The target is a DUF721 domain-containing protein from a Gammaproteobacteria bacterium.

Its sequence: MKKISSFLPKHVINKQDLLTHINTQLNHILEDKLKTKVTITSIKDNILIVFCEDSSVATLMRFEKHRYLKLLNQNSRIKILDMKICI

The starting nanobody, numbered sequentially rather than by antibody convention: DVQLVESGGGLVHPGGSLRLSCAASGRPFSDLGFGWFRQAPGKDREFVAAIDRSGSSTYYADSVQGRFTISRDNDKNSVYLQMNSLKPEDTAVYYCAALAILYYSGGYTDEIYWGRGTQVTVSS

Folding the sequences together gives this model.
Amino acid sequence: MKKISSFLPKHVINKQDLLTHINTQLNHILEDKLKTKVTITSIKDNILIVFCEDSSVATLMRFEKHRYLKLLNQNSRIKILDMKICI
Amino acid sequence: DVQLVESGGGLVHPGGSLRLSCAASGRPFSDLGFGWFRQAPGKDREFVAAIDRSGSSTYYADSVQGRFTISRDNDKNSVYLQMNSLKPEDTAVYYCAALAILYYSGGYTDEIYWGRGTQVTVSS
């Protein structure tokens, strides 16, 4: 028996764990009121898909994207290449 | 290309008010979202306020919520930051920023343009 993770599909566990980790890191960076308005919903080709509550939050996130990417990559398990901001 | 020119900075006593202006040119004003950022000596540039392309949605940093108001005037191609109840910790160079979203097949890209900044000093 290898690892407990061999009982479940490896990419499913890894992706859910990865999303939780990155969302936690993002919430550490965000101001408190912004934490409930921004969520990373998926990762595709090392690009984060980020949903925002409304267009002003999206505008903020687009302005701050490069700063957030820099901070996230300092403690990232993977290299994060970009964020795609959605509403 | 978007060009941004800030004005309205100056010296003010604590509790005072200032209104910053930002004139935008180079792209249709209604296509742009805007924000105000600031940088105090020895600190990183930080977000202050954002307004979307329509002007209907605004967002403020916690440190300025209730004291500062961002607005836009499409007739004058200008964005404003009304700053009330100013504090010494609001002392910084204030920058106007514009956001253009360029759509292409299968996605989009964000382009950000920055003004040169205007100094705000709050001192007793």

Every structure and outcome here is computed, not measured, with each substitution judged by how a predictive model rates the resulting interface.

## D52E in CDR2

We begin with D52E, and this variant ranks lower than its parent, the starting design. The binder's Asp52 rests against the target's Ser55 and hydrogen-bonds to it. Glutamate keeps the bond but loses the close fit, and the backbone of binder Thr58 lets go of target Ser56. The extra carbon may nudge the loop outward, at a cost that a new contact between binder Ala50 and target Phe63 does not repay.

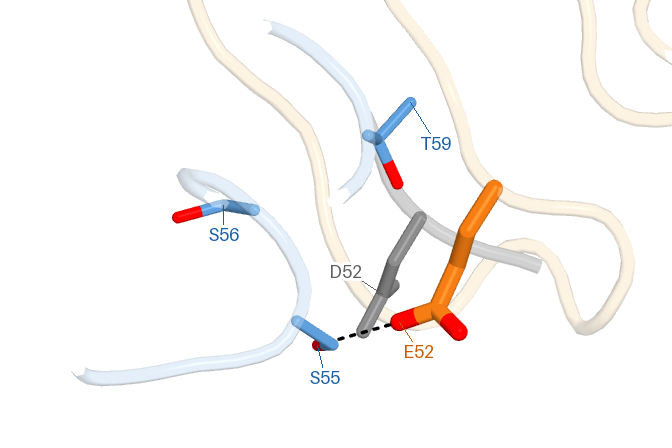
D52E, with the old side chain in gray, the new one in orange, and target Ser55, Ser56 and Thr59 in blue. The close-ups each come from a single predicted structure, whose polar contacts are dashed; a bond that most other predictions lack is treated as absent in the text.

## D110E in CDR3

Now the same exchange in another loop: D110E is favored by the calculation. Either acid lies against target Arg62 and forms salt bridges with it and with Lys65. What is new is a hydrogen bond from the binder's Tyr108 to Arg62. Perhaps the longer glutamate lets that arginine settle within reach of both partners. This variant becomes the parent.

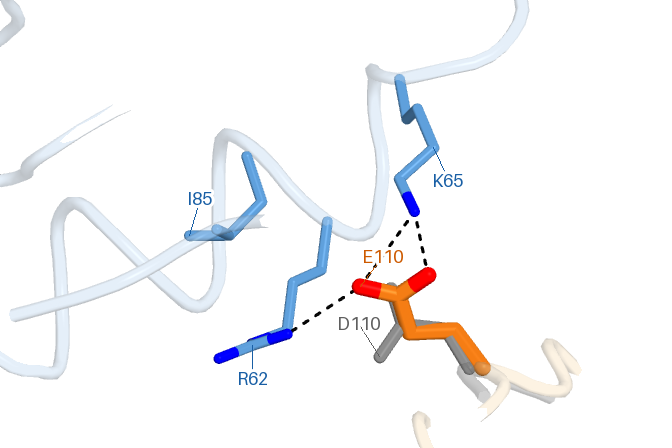
D110E beside target Arg62, Lys65 and Ile85.

## T109S in CDR3

Next door, T109S leaves the ranking essentially unchanged. Neither threonine nor serine makes a lasting contact with the target, so the missing methyl group probably matters little. We keep Thr109.

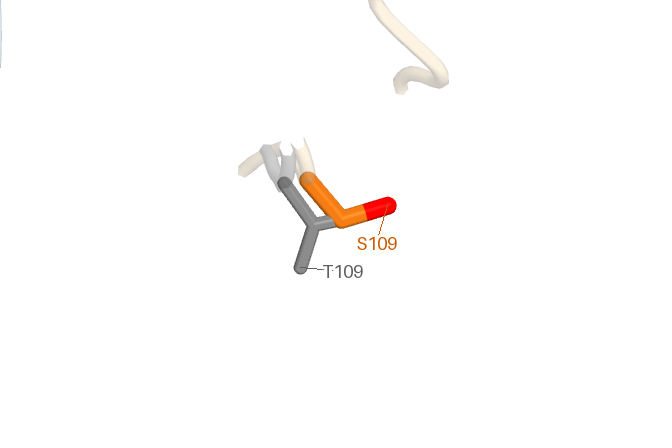
T109S, with no target residue near enough to be drawn.

## A97L in CDR3

A97L is predicted to destabilize the complex severely. Ala97, at the base of the loop, sits against the ring of target Phe63. With leucine there, the nanobody can no longer be placed reliably on the target. Although both side chains are hydrophobic, the likely reading is that alanine already fills the available space.

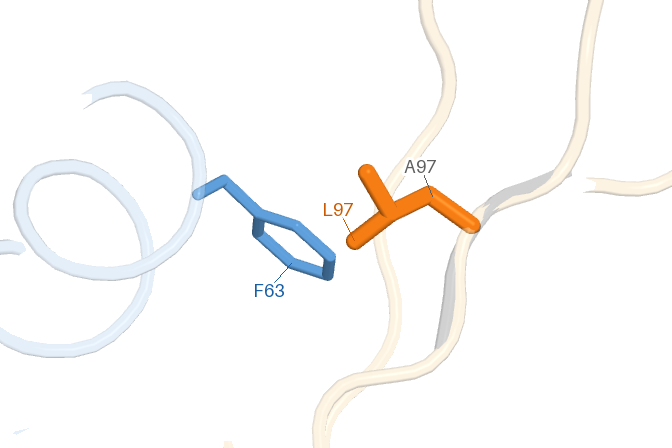
A97L laid onto the parent's pose, next to target Phe63.

## D52T in CDR2

Back at position 52, D52T ranks far lower than the parent. Threonine touches target Ser55 and Ser56 but lacks aspartate's hydrogen bond to Ser55. Neighboring bonds go too: binder Ser57 to the backbone of Ser56, and the binder's Thr58 backbone to Ser56. Recall glutamate, and it seems this site needs both the carboxylate and aspartate's short reach.

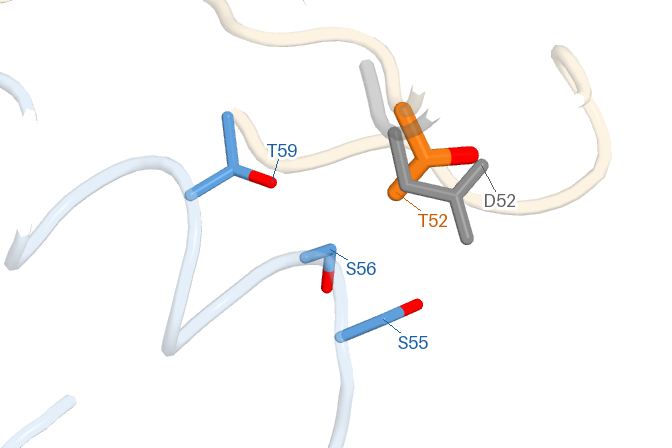
D52T near target Ser55, Ser56 and Thr59.

## G33H in CDR1

G33H comes out about level with the parent. Glycine only grazes target Phe63, whereas histidine leans on target Thr59 and hydrogen-bonds to it, and binder Ala50 meets Thr59 as well. The contacts don't explain why these additions bring no gain. Gly33 stays.

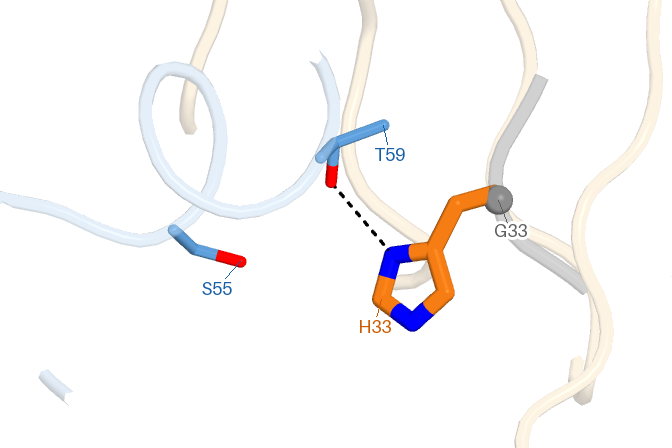
G33H with target Ser55 and Thr59.

## I101R in CDR3

The calculation disfavors I101R. Isoleucine offers a nonpolar surface to target Arg62, while arginine puts a second positive charge close to it. Meanwhile, binder Tyr108 loses its hold on the target: its hydrogen bonds to Arg62 and the Ile85 backbone, and its packing against Lys84. Repulsion and the disturbed tyrosine may both contribute.

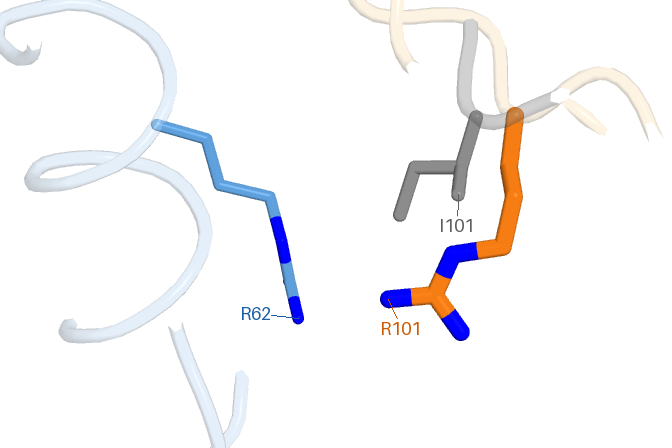
I101R alongside target Arg62.

## I101H in CDR3

What about histidine here? I101H is far inferior to the parent by the score. Like isoleucine, it lies against target Arg62, yet binder Tyr108 loses the same contacts as before. Histidine is mostly uncharged, which suggests that isoleucine's shape matters, perhaps by supporting the loop around Tyr108. Why histidine costs more than arginine is not evident from the contacts.

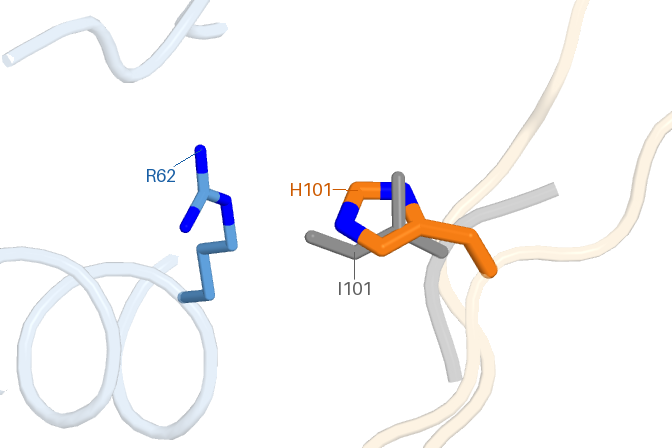
I101H alongside target Arg62.

## S57V in CDR2

With S57V, the ranking drops steeply. The binder's serine hydrogen-bonds to both the backbone and the side chain of target Ser56. Valine makes neither bond and instead presses against target Asp54 and Ser56. A branched, nonpolar group plausibly crowds this polar patch or strains the loop.

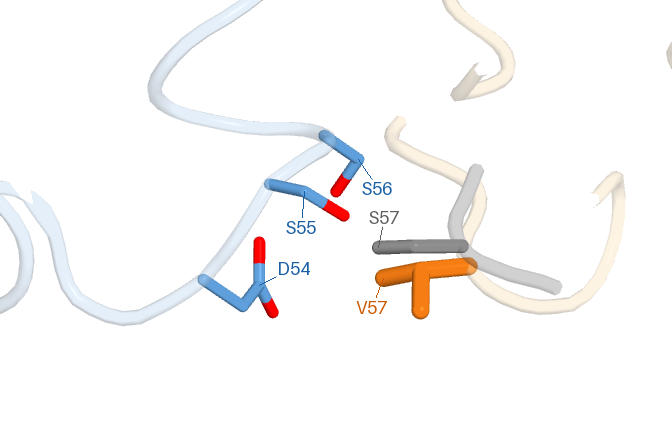
S57V facing target Asp54, Ser55 and Ser56.

## Y59Q in CDR2

Y59Q is predicted to destabilize the complex. The tyrosine spreads across target Lys33, Leu34, Ser56, Val57 and Leu60. Glutamine adds a hydrogen bond to Ser56 but no longer reaches Lys33 or Leu34, and binder Asp62 also loses its packing against Lys33. A broad ring appears better suited to bridging these two stretches of the target than a slender amide.

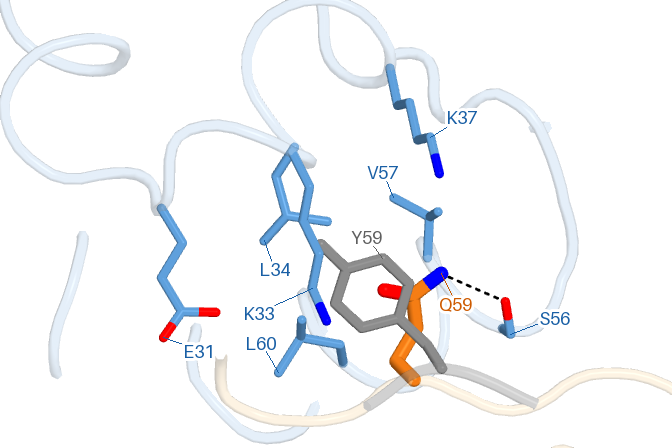
Y59Q among target residues including Lys33, Leu34, Ser56, Val57 and Leu60.

## G35H in CDR1

G35H is strongly disfavored by the calculation. Gly35 just brushes target Phe63, and histidine leaves us without a trustworthy arrangement of the two proteins. We have no new contacts to read, but the histidine ring probably claims space that Phe63 needs.

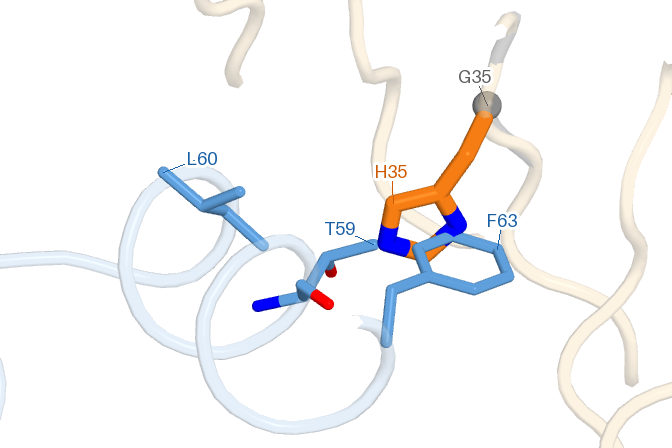
G35H superimposed on the parent's pose, with target Thr59, Leu60 and Phe63.

## S57G in CDR2

We return to position 57 with S57G, which ranks higher than the parent. Glycine gives up serine's hydrogen bonds to target Ser56 and hardly meets that residue. Binder Thr58 loses its backbone bond to Ser56 too, and binder Tyr59 leaves Ser56 and Val57. In exchange, Tyr59 hydrogen-bonds to target Glu31, and binder Ala50 comes against target Phe63.

Valine also lost serine's bonds, so the difference may lie in size and flexibility, with glycine letting the loop resettle. We carry S57G forward with D110E as the new parent.

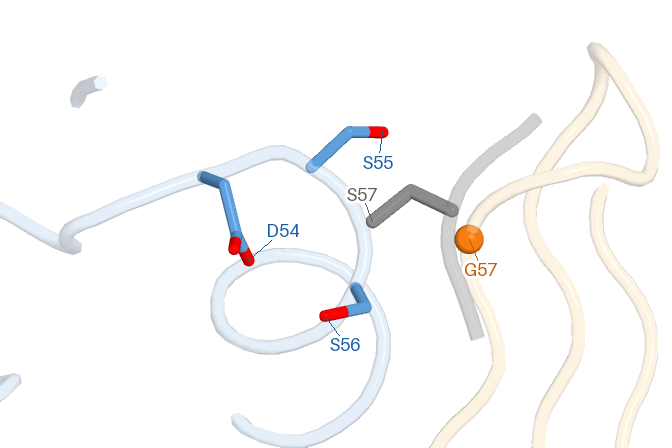
S57G facing target Asp54, Ser55 and Ser56.

## I101Q in CDR3

Against this new parent, I101Q is inferior by the score. Glutamine preserves isoleucine's contact with target Arg62, but binder Tyr108 loses its hydrogen bond to Arg62, along with its backbone bond and packing to target Lys84. Arginine, histidine and glutamine all unsettle that tyrosine, strengthening the inference that Ile101 helps position it.

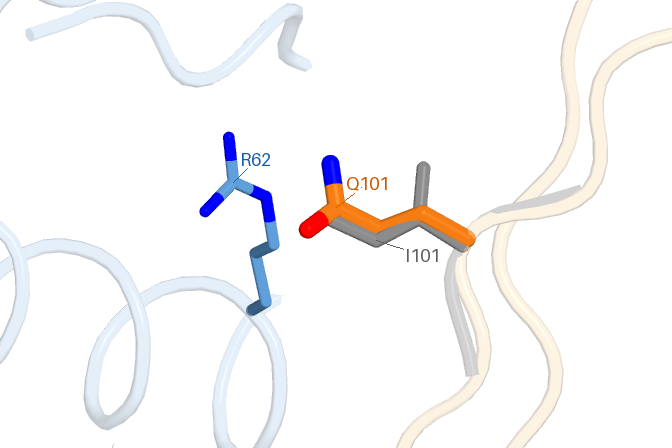
I101Q alongside target Arg62.

## G35M in CDR1

G35M ranks far lower than the parent. Where glycine skims target Phe63, methionine yields no dependable model of the complex. This side chain is flexible and usually pairs well with aromatic rings, so bulk is the likely trouble, as with histidine.

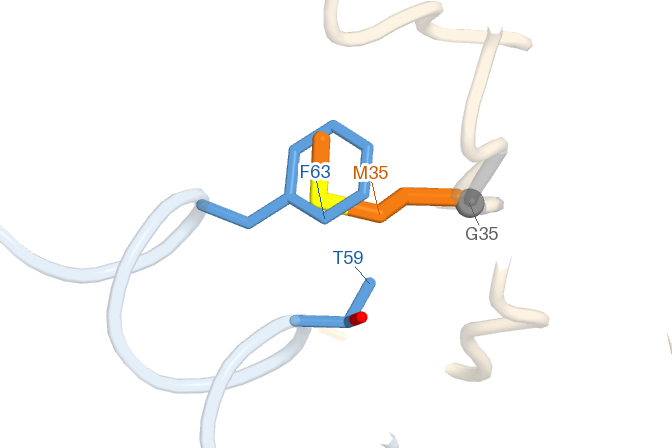
G35M overlaid on the parent's pose, with target Thr59 and Phe63.

## G35A in CDR1

At the same site, G35A is neither favored nor disfavored. Alanine turns glycine's faint contact with target Phe63 into real packing, while binder Ala50 loses its contact with that ring. There seems to be room for a methyl group, though it may only trade one contact for another. The parent keeps Gly35.

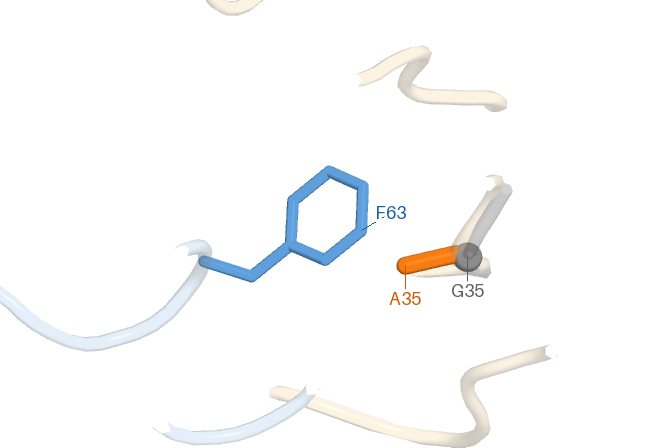
G35A next to target Phe63.

## T58H in CDR2

T58H ranks about the same as the parent. Threonine and histidine each make only glancing contact with target Ser56, suggesting that this side chain has little part in the interface. The substitution is not carried forward.

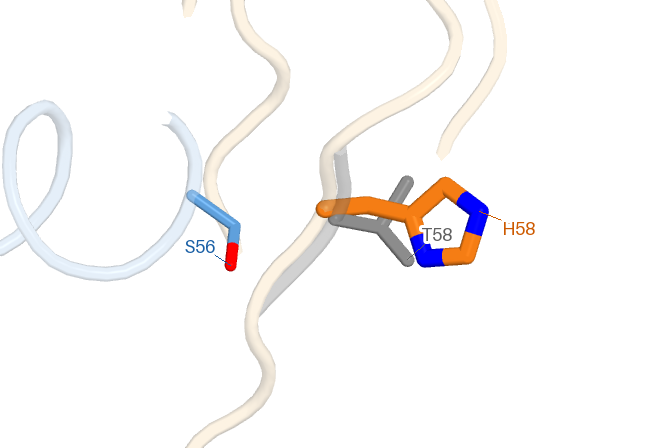
T58H near target Ser56.

## What this target wants from a binder

The best design combines D110E and S57G. It ranks far higher than the starting nanobody, and its interface is predicted with confidence.

Its sequence: DVQLVESGGGLVHPGGSLRLSCAASGRPFSDLGFGWFRQAPGKDREFVAAIDRSGSGTYYADSVQGRFTISRDNDKNSVYLQMNSLKPEDTAVYYCAALAILYYSGGYTEEIYWGRGTQVTVSS

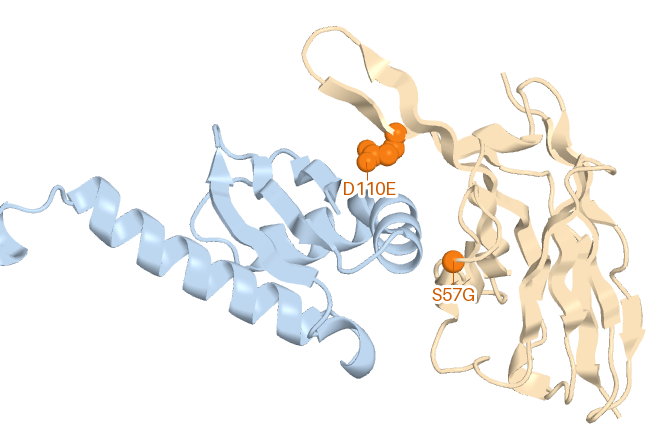
The whole final complex, with the target in pale blue, the binder in pale orange, and the S57G and D110E sites as orange spheres.

First, the predictions favor a close hydrophobic fit around the target's helical Leu60 and Phe63. The binder's Phe47 and Tyr59 cover Leu60, while its Phe37, Ala50, Ala97, Leu99 and Ile112 surround Phe63. Small residues belong in this pocket: alanine at 97, and glycine or alanine at 35. Every bulkier replacement tried at those positions is strongly disfavored.

Second, they favor an acid at binder position 110, glutamate over aspartate, to meet target Arg62 and Lys65. Nearby, they prefer nonpolar isoleucine at 101 to the polar or positive alternatives tried, apparently because it keeps binder Tyr108 engaged with target Arg62, Lys84 and Ile85.

Third, in CDR2 they favor aspartate at 52 for bonding to target Ser55, tyrosine at 59 for spanning target Lys33, Leu34 and Leu60, and glycine at 57, where valine is costly. The substitutions tried at binder positions 33, 58 and 109 make little difference.

Overall, the predictions favor a binder that leaves room for the target's Phe63, complements its basic patch and avoids crowding its Ser56.